A nanobody against Replication factor A protein 3

An aspartate on a loop, beside strands that expose a methionine and an alanine, marks this site on Replication factor A protein 3 from Naegleria. Every structure and outcome here is computed, so the effects on binding, however believable, remain unmeasured.

Target: MNAEPVQQHQLLSHPYINGSTIPNYIGKDVTLIGNCASDVNGDTFAVLASDSSMITVYSNNIFNATMDELVMVRGQVESVGDGSFAIRANYIHRIPSSQVFDRNVFNEFINLAETSFRHLFYE

Starting nanobody: QVQLQESGGGLVQAGGSLRLSCAVSGITDNNYSAYWYRQAPGKQRELVAIISSRGSTRYADSAKGRFTISRDNTKNTVYLQMDNLKPEDTAVYYCNALYGRLQYWGQGTQVTVSS

The two are predicted to dock like this:
């Protein structure tokens, strides 16, 4: 996502995550890209992250998740009381099925962003 | 209390078949999604198959055409039928369920495919 140069730290405050990195962001805003991996149950559904972990998403807005649909979720990480983590979404965007999403390449990006912090400063 | 118990693993020759079962207790409304994962020694746990609460299924590329996930809601059991098994399918297979806001895991069942 293109960001205005005024507040580069806002881009860092919405890091892209998967299941291995989500514990680092309790109480913080993050971005998750993955595939819907459950039906909607009340306000809750699951997203299969790039590392095959299953991440629970809560939404205050009506969102009719369709199985296998690629979504981008932004929201705040919460612990759900059993050592598991969820995202309280304030924004969910469906990515058109015509677009190709390479899970392995995205997972490498996440790993690089966690270790090569300098790249985030040039966005 | 939600509990998952896998069964049906064992030793099988390459080209053979196994059916894994995941008995789900503590859920009575069938409103859960279920998943099979596997983990080979020295490797990361990987997703094999998904079945949603409505019965929609998805498979990892390594499983497509050979494995079938299914569920029997009257027995509260999830199955993984594995056909044309290969040595690279050797792993511990784990059942996982999403119910409400929580994920539940079984303890796993060993599948060993000999050449």
């Amino acid at each position: 996502m293109n960001a205005e140069p005024v507040q580069q730290h806002q881009l860092l405050s919405h890091p892209y995550i998967n299941g291995s990195t989500i514990p680092n962001y309790i109480g913080k805003d993050v971005t998750l890209i993955g595939n819907c991996a459950s039906d909607v149950n009340g306000d809750t559904f699951a997203v299969l992250a790039s590392d095959s972990s299953m991440i629970t998403v809560y939404s205050n807005n009506i969102f009719n998740a369709t199985m296998d649909e690629l979504v981008m979720v932004r929201g705040q990480v919460e612990s759900v009381g059993d050592g598991s983590f969820a995202i309280r979404a304030n924004y969910i965007h469906r990515i058109p099925s015509s677009q190709v999403f390479d899970r392995n390449v995205f997972n490498e990006f996440i790993n690089l962003a966690e270790t090569s912090f300098r790249h985030l400063f040039y966005e | 209390q939600v509990q998952l118990q896998e069964s049906g693993g064992g030793l099988v020759q390459a080209g053979g078949s196994l059916r894994l079962s995941c008995a789900v207790s503590g859920i009575t409304d069938n409103n859960y999604s279920a998943y099979w994962y596997r983990q080979a020694p020295g490797k990361q746990r990987e997703l094999v198959a998904i079945i949603s609460s409505r019965g929609s299924t998805r498979y990892a590329d390594s499983a497509k055409g050979r494995f079938t996930i299914s569920r029997d809601n009257t027995k509260n059991t999830v199955y993984l039928q594995m056909d044309n098994l290969k040595p690279e399918d050797t792993a511990v297979y784990y059942c996982n369920a999403l119910y409400g806001r929580l994920q539940y895991w079984g303890q796993g069942t060993q599948v060993t495919v000999s050449s």

Numbering is sequential along each chain. Substitutions are always in the binder, and the residues they touch are the target's. Each round modifies the running best and is compared with it.

Q: In CDR1, Tyr35 packs against target Ala37 and Met54, while Leu98 in CDR3 touches Ala46. What do Tyr35Trp and Leu98Phe do?

A: The pair is predicted to be helpful and is kept. Trp35 adds Ala46, and Phe98 spreads over Ser38, Thr44, Phe45, Ala46 and Thr56. Larger rings may cover these strands better, though neither is tested alone.

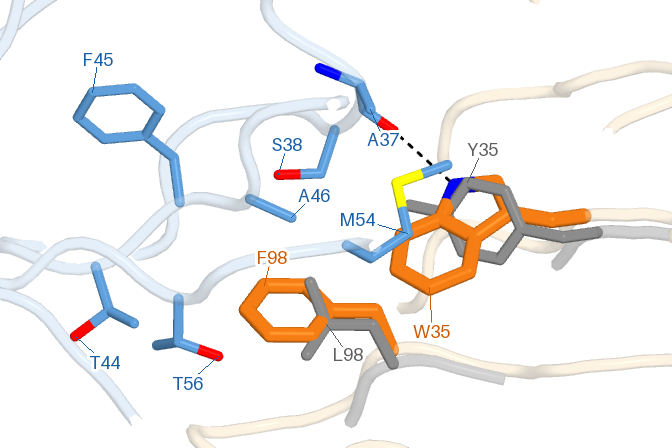
Tyr35Trp and Leu98Phe by target Ala46 and Met54, with old side chains gray, new ones orange and target residues blue. The close-ups each come from a single predicted structure, whose polar contacts are dashed; the text follows the consensus of the predictions, so the two can differ.

Q: Gly100 grazes target Thr44, and Arg101 contacts Thr44 and Tyr58 and forms a salt bridge with Asp43. How do Gly100Tyr and Arg101Leu fare?

A: They score far below the running best and are dropped. Tyr100 reaches Asn41 and Thr44, but Leu101 retains only Tyr58. Either a greasy side chain in polar surroundings or the loss of glycine's flexibility could be responsible.

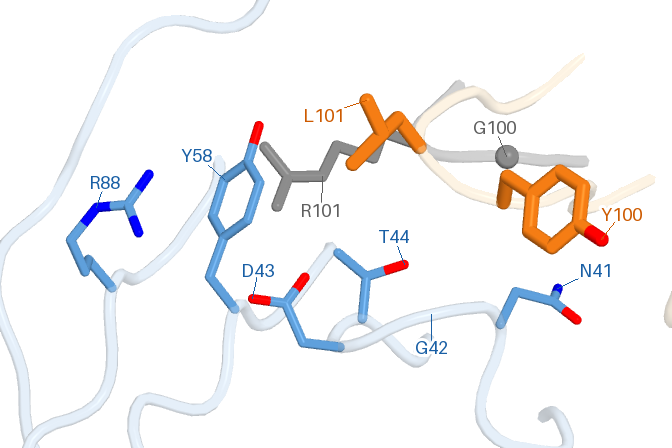
Gly100Tyr and Arg101Leu near target Asp43, Thr44 and Tyr58.

Q: Ser56 in CDR2 rests on target Met67, and Gln103 hydrogen-bonds to the Met54 backbone. What about Ser56Met with Gln103Trp?

A: This is predicted to be very harmful and is discarded. Met56 gains no new partner. Trp103 contacts Ala46, Met54 and Thr56, but the backbone bond disappears, as do those made by binder Trp35 and Tyr37. The bulky ring may disturb their alignment.

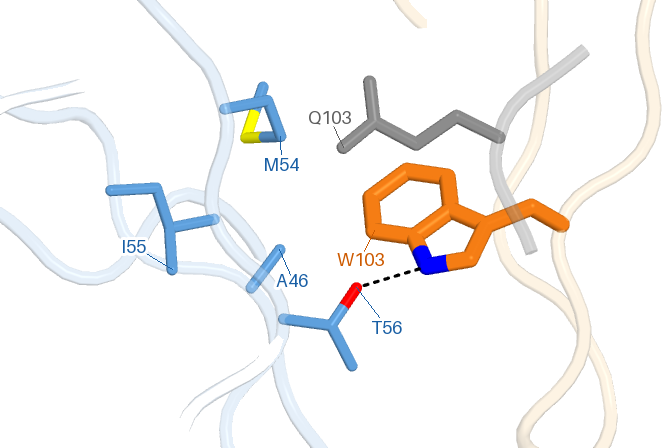
Gln103Trp beside target Ala46, Met54 and Thr56.

Q: Ser33 touches target Ser38, and Phe98 lies across the strand around Phe45. What follows from Ser33Ala and the reversal Phe98Leu?

A: The variant scores above the running best and replaces it. Ala33 still meets Ser38, Leu98 covers Thr44 through Ala46, and binder Tyr37 gains a bond to the Met54 backbone. A smaller pair may seat more comfortably, and Phe98 appears dispensable.

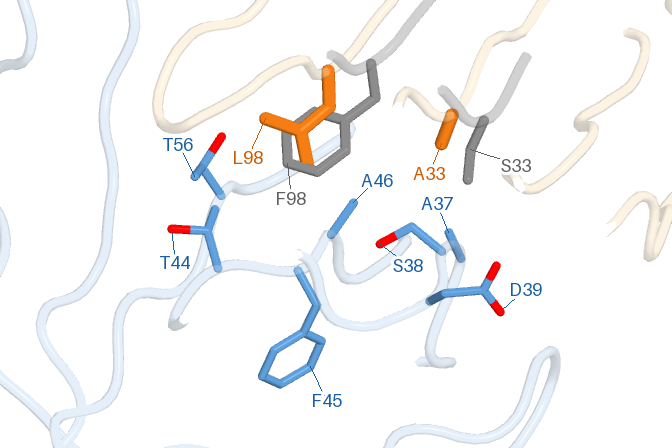
Ser33Ala and Phe98Leu near target Ser38, Phe45 and Ala46.

Q: Binder Ser52 skims the target's Asp39 loop, while Arg58 packs against Leu48 and pairs with Asp68. What happens with Ser52Gly and Arg58Tyr?

A: The change is predicted to be harmless, without gain, and is not kept. Tyr58 lies against Leu48, Met67 and Asp68, and binder Gly55 gains a backbone bond to Asp39. These contacts may offset the lost salt bridge.

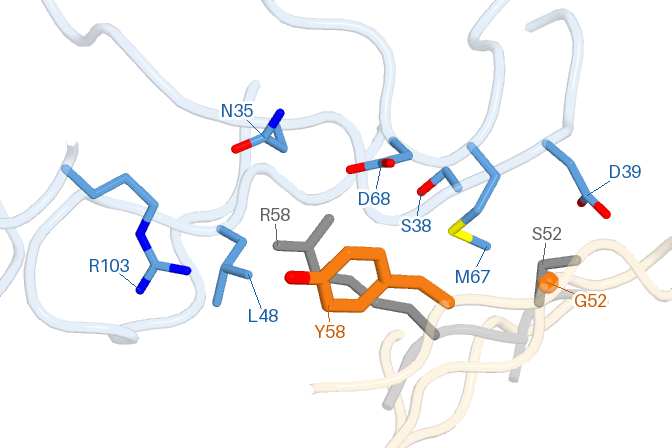
Ser52Gly and Arg58Tyr near target Asp39, Met67 and Asp68.

Q: Leu98 covers target Thr44 through Ala46, and Arg101 engages Asp43 and Tyr58. How do Leu98Met and Arg101Ile compare?

A: They score far below the running best, which stands. Met98 trades Thr44 for Thr56. Ile101 touches Thr56, Tyr58 and Val80 but loses the salt bridge and a backbone bond to Tyr58. Position 101 may dislike hydrophobic residues, though again it is not changed alone.

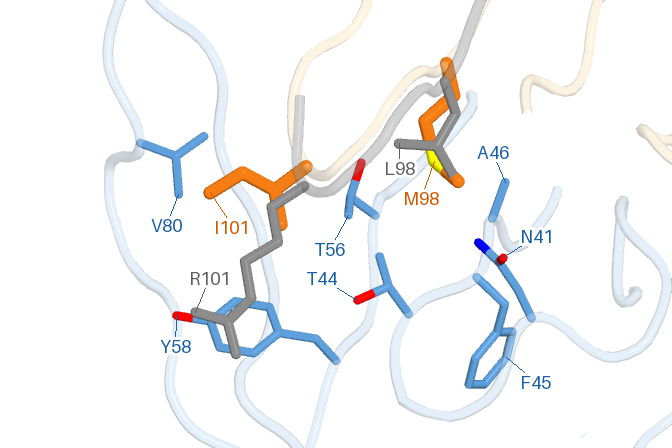
Leu98Met and Arg101Ile near target Phe45, Thr56 and Tyr58.

Q: Arg54 forms a salt bridge with target Asp39, as Arg101 does with Asp43. What do Arg54Ser and Arg101Asn bring?

A: The result scores level with the running best and is set aside. Ser54 hydrogen-bonds to Asp39, and Asn101 preserves the packing and backbone bond at Tyr58. Neither salt bridge seems essential when a polar residue stands in.

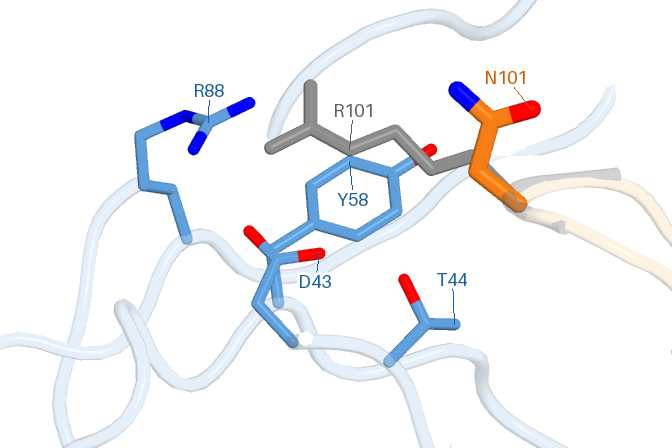
Arg101Asn near target Asp43 and Tyr58.

Q: Binder Ser53 and Arg54 bond to target Asp39, while Ser52 and Gly100 make only glancing contacts. What comes of Ser52Gly, Ser53Glu, Arg54Glu and Gly100Arg?

A: Together they are predicted to be helpful, and all four are carried forward. Glu53 reaches Ser38 and Val40, binder residues 53 to 56 all make backbone bonds to Asp39, and Arg100 finds no steady partner. Charge does not explain adding acids beside an aspartate; the likelier benefit is a loop that cradles it.

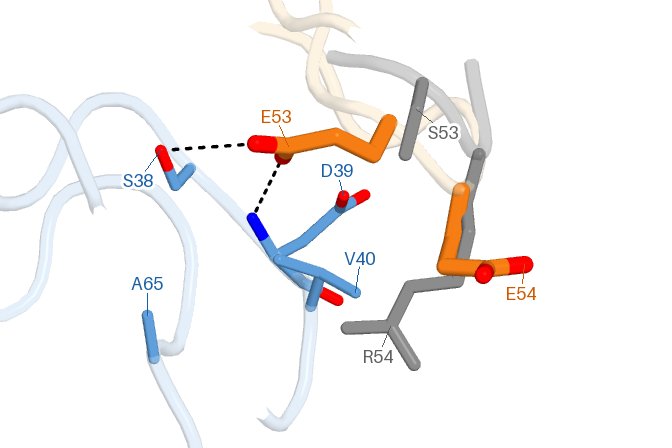
Ser53Glu and Arg54Glu around target Ser38, Asp39 and Val40.

Q: Asn31 brushes target Val40, and Ser56 bonds to Asp39 and touches Met67. What is the effect of Asn31Phe with Ser56Trp?

A: The pair scores below the running best and is dropped. Phe31 makes no lasting contact. Trp56 lies on Met67 and Asp68 but gives up Asp39, which probably weakens the cradle.

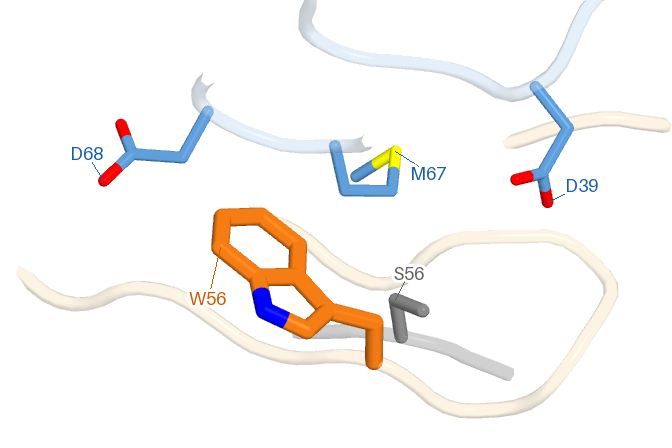
Ser56Trp near target Asp39, Met67 and Asp68.

Q: Ser56 holds target Asp39 through both side chain and backbone, and Thr57 hardly reaches Met67. How about Ser56Lys and Thr57Ile?

A: These are predicted to be harmless but no better, and are not adopted. Lys56 keeps the backbone bond and packing, while Ile57 stays peripheral. The backbone bond may matter more than serine's hydroxyl.

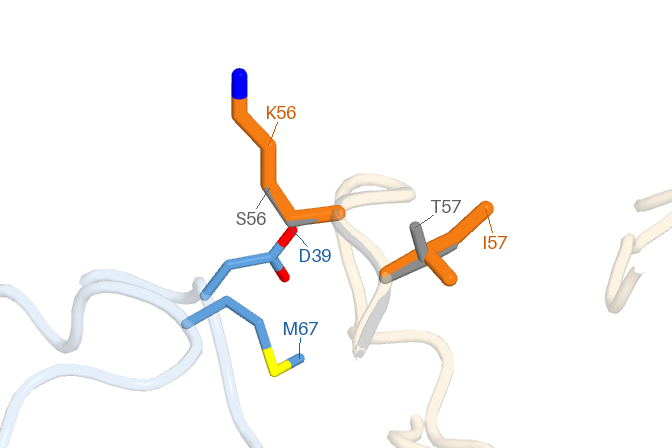
Ser56Lys and Thr57Ile by target Asp39 and Met67.

Q: Ala33 sits just off target Ala37 and Ser38, and Leu102 leans on Asp82. What do Ala33Val and Leu102Phe change?

A: The variant scores about even, so the running best stays. Val33 closes onto Ala37 and Ser38, and Phe102 adds Val80. Both positions seem to have spare room, but filling it brings no net gain.

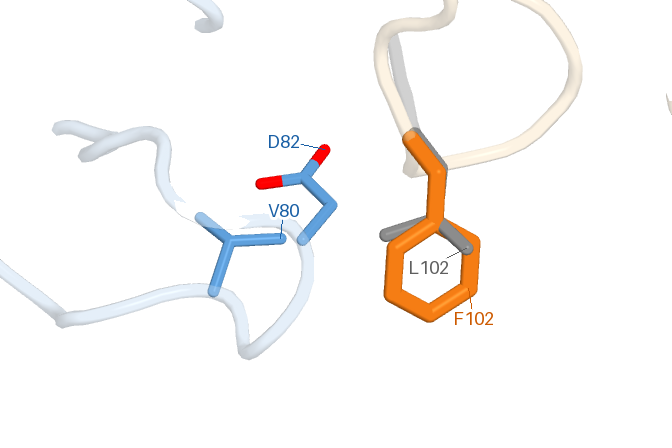
Leu102Phe against target Val80 and Asp82.

Q: Gly52 and Glu53 face the target's Asp39 loop, Arg101 contacts Thr44 and Tyr58, and Gln103 bonds to Met54, Thr56 and Asp82. What about Gly52Ser, Glu53Ser, Arg101Ser and Gln103Arg?

A: The set is predicted to be severely harmful and is rejected. No reliable binding arrangement emerges, so contacts cannot explain it. Earlier running bests carried both CDR2 serines, which casts more suspicion on the CDR3 substitutions.

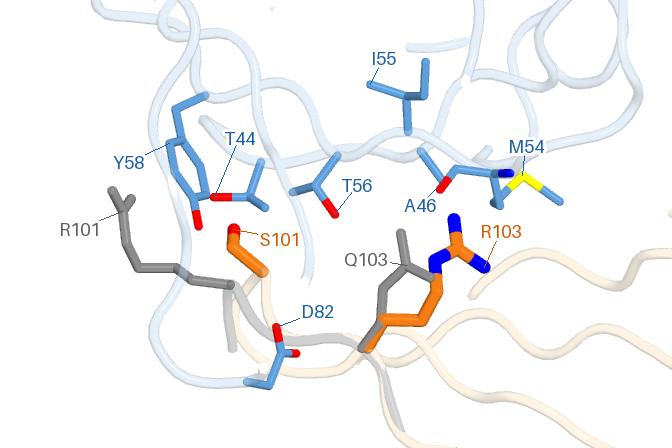
Arg101Ser and Gln103Arg laid onto the earlier pose, near target Met54, Thr56 and Tyr58.

Q: Gly52 lightly touches target Asp39 and Met67, and Leu102 rests on Asp82. Where do Gly52Tyr and Leu102Ile lead?

A: They score far below the running best and are discarded. The model cannot place this binder with confidence. A tyrosine may crowd the turn around Asp39, although Ile102 could contribute.

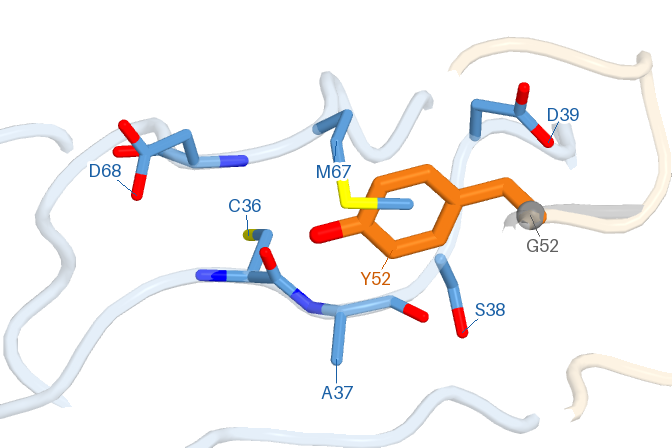
Gly52Tyr laid onto the earlier pose, near target Asp39 and Met67.

Q: Glu53 contacts target Ser38 through Val40, and Gln103 bonds to Met54, Thr56 and Asp82. What do Glu53Ser and Gln103Arg do as a pair?

A: The prediction is that they are very harmful, and neither is kept. Ser53 retains only Asp39, Arg103 holds only Met54, and binder Tyr37 loses both its bonds to the target backbone. As with tryptophan, a larger residue at 103 may unsettle this polar network.

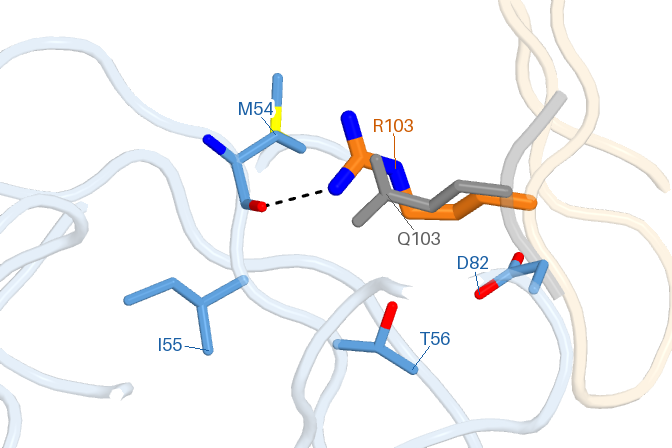
Gln103Arg near target Met54, Thr56 and Asp82.

Q: Asn31 lies at the fringe by target Val40, while Ile50 nestles among Ala37, Met54 and Met67. How do Asn31Phe and Ile50Phe fare?

A: This variant scores far below the running best and is abandoned. It has no dependable placement on the target. Phe31 appeared earlier with a milder loss, so an oversized ring at 50 is the likelier cause.

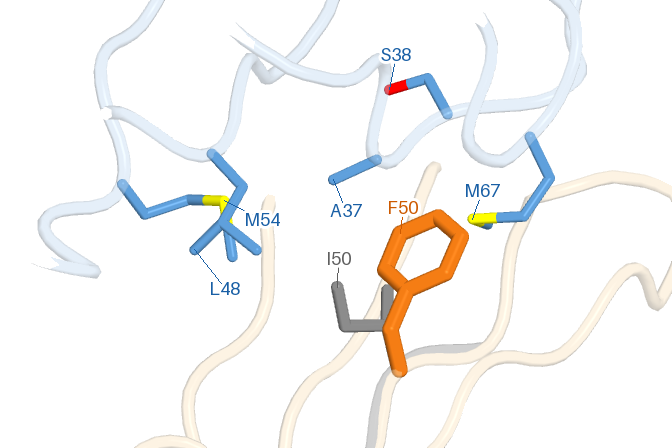
Ile50Phe laid onto the earlier pose, among target Ala37, Met54 and Met67.

Q: Ile50 fills that same hydrophobic patch, and Thr57 grazes target Met67. What results from Ile50Tyr with Thr57Ala?

A: A large drop is predicted, and the running best holds. The binder shifts, Tyr50 lands on Ser38, Asp39 and Met67, and Ala57 loses contact. Binder Tyr37 lets go of the target backbone, suggesting that the ring displaces the interface.

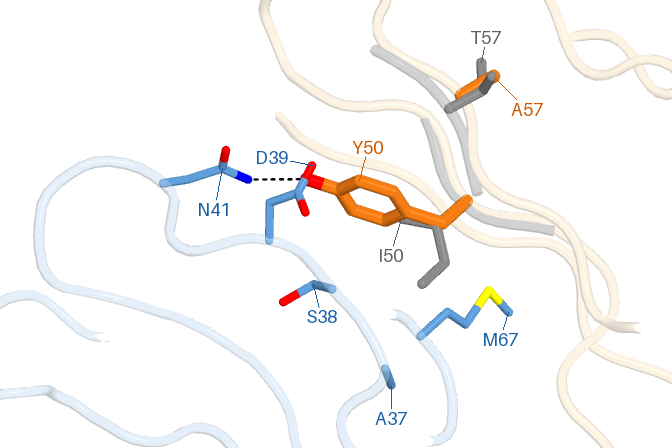
Ile50Tyr and Thr57Ala near target Asp39 and Met67, with the old binder laid onto the new pose.

Q: Ala33 just reaches target Ala37 and Ser38, and Ile50 touches Ala37 and both methionines. What about Ala33Ser with Ile50Tyr?

A: It scores far below the running best and is dropped. Ser33 bonds to Asn41 and Tyr50 to Asp39, but the binder shifts again and loses the Tyr37 bonds. Three poor results with rings at 50 point to a tight fit there.

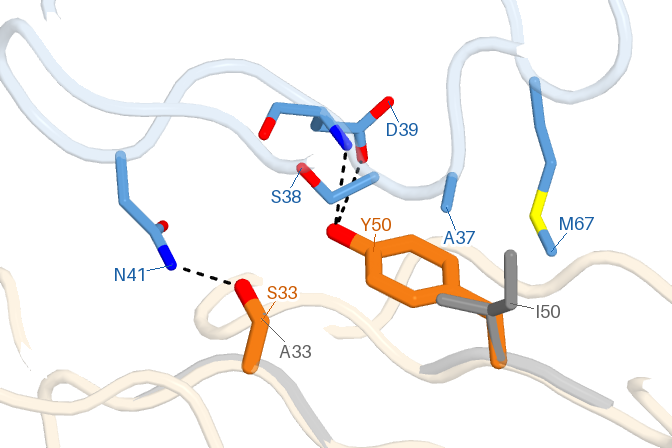
Ala33Ser and Ile50Tyr near target Asp39 and Asn41, with the old binder laid onto the new pose.

The overall best comes from round eight and scores far above the start, with a confidently predicted interface. It carries Ser33Ala, Tyr35Trp, Ser52Gly, Ser53Glu, Arg54Glu and Gly100Arg.

Final nanobody: QVQLQESGGGLVQAGGSLRLSCAVSGITDNNYAAWWYRQAPGKQRELVAIIGEEGSTRYADSAKGRFTISRDNTKNTVYLQMDNLKPEDTAVYYCNALYRRLQYWGQGTQVTVSS

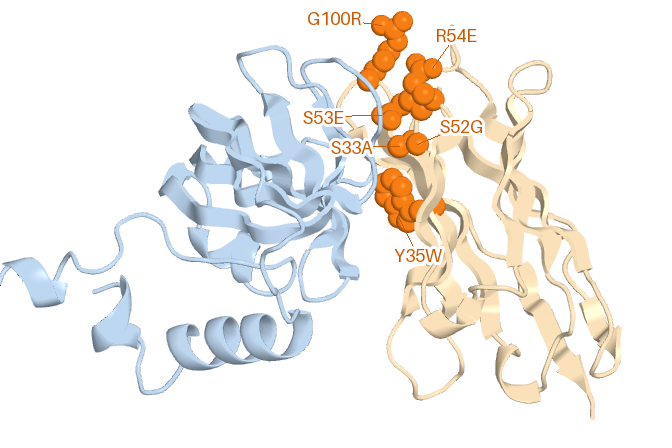
The final complex, with the target pale blue, the binder pale orange and side chains that differ from the start as orange spheres.

The predictions favor a binder that wraps target Asp39 in backbone hydrogen bonds from positions 53 to 56, with a small residue at 52 and no need for positive charge. They favor Ile50 and Trp35 over target Met54, Leu98 along the Phe45 strand, and a polar residue at 101 beside target Tyr58. Binder Tyr37 and Gln103 supply hydrogen bonds to the target backbone around Met54. Although never tested singly, the substitutions to avoid appear to be rings at 50, 52 or 56, hydrophobic residues at 101, and anything bulkier than glutamine at 103.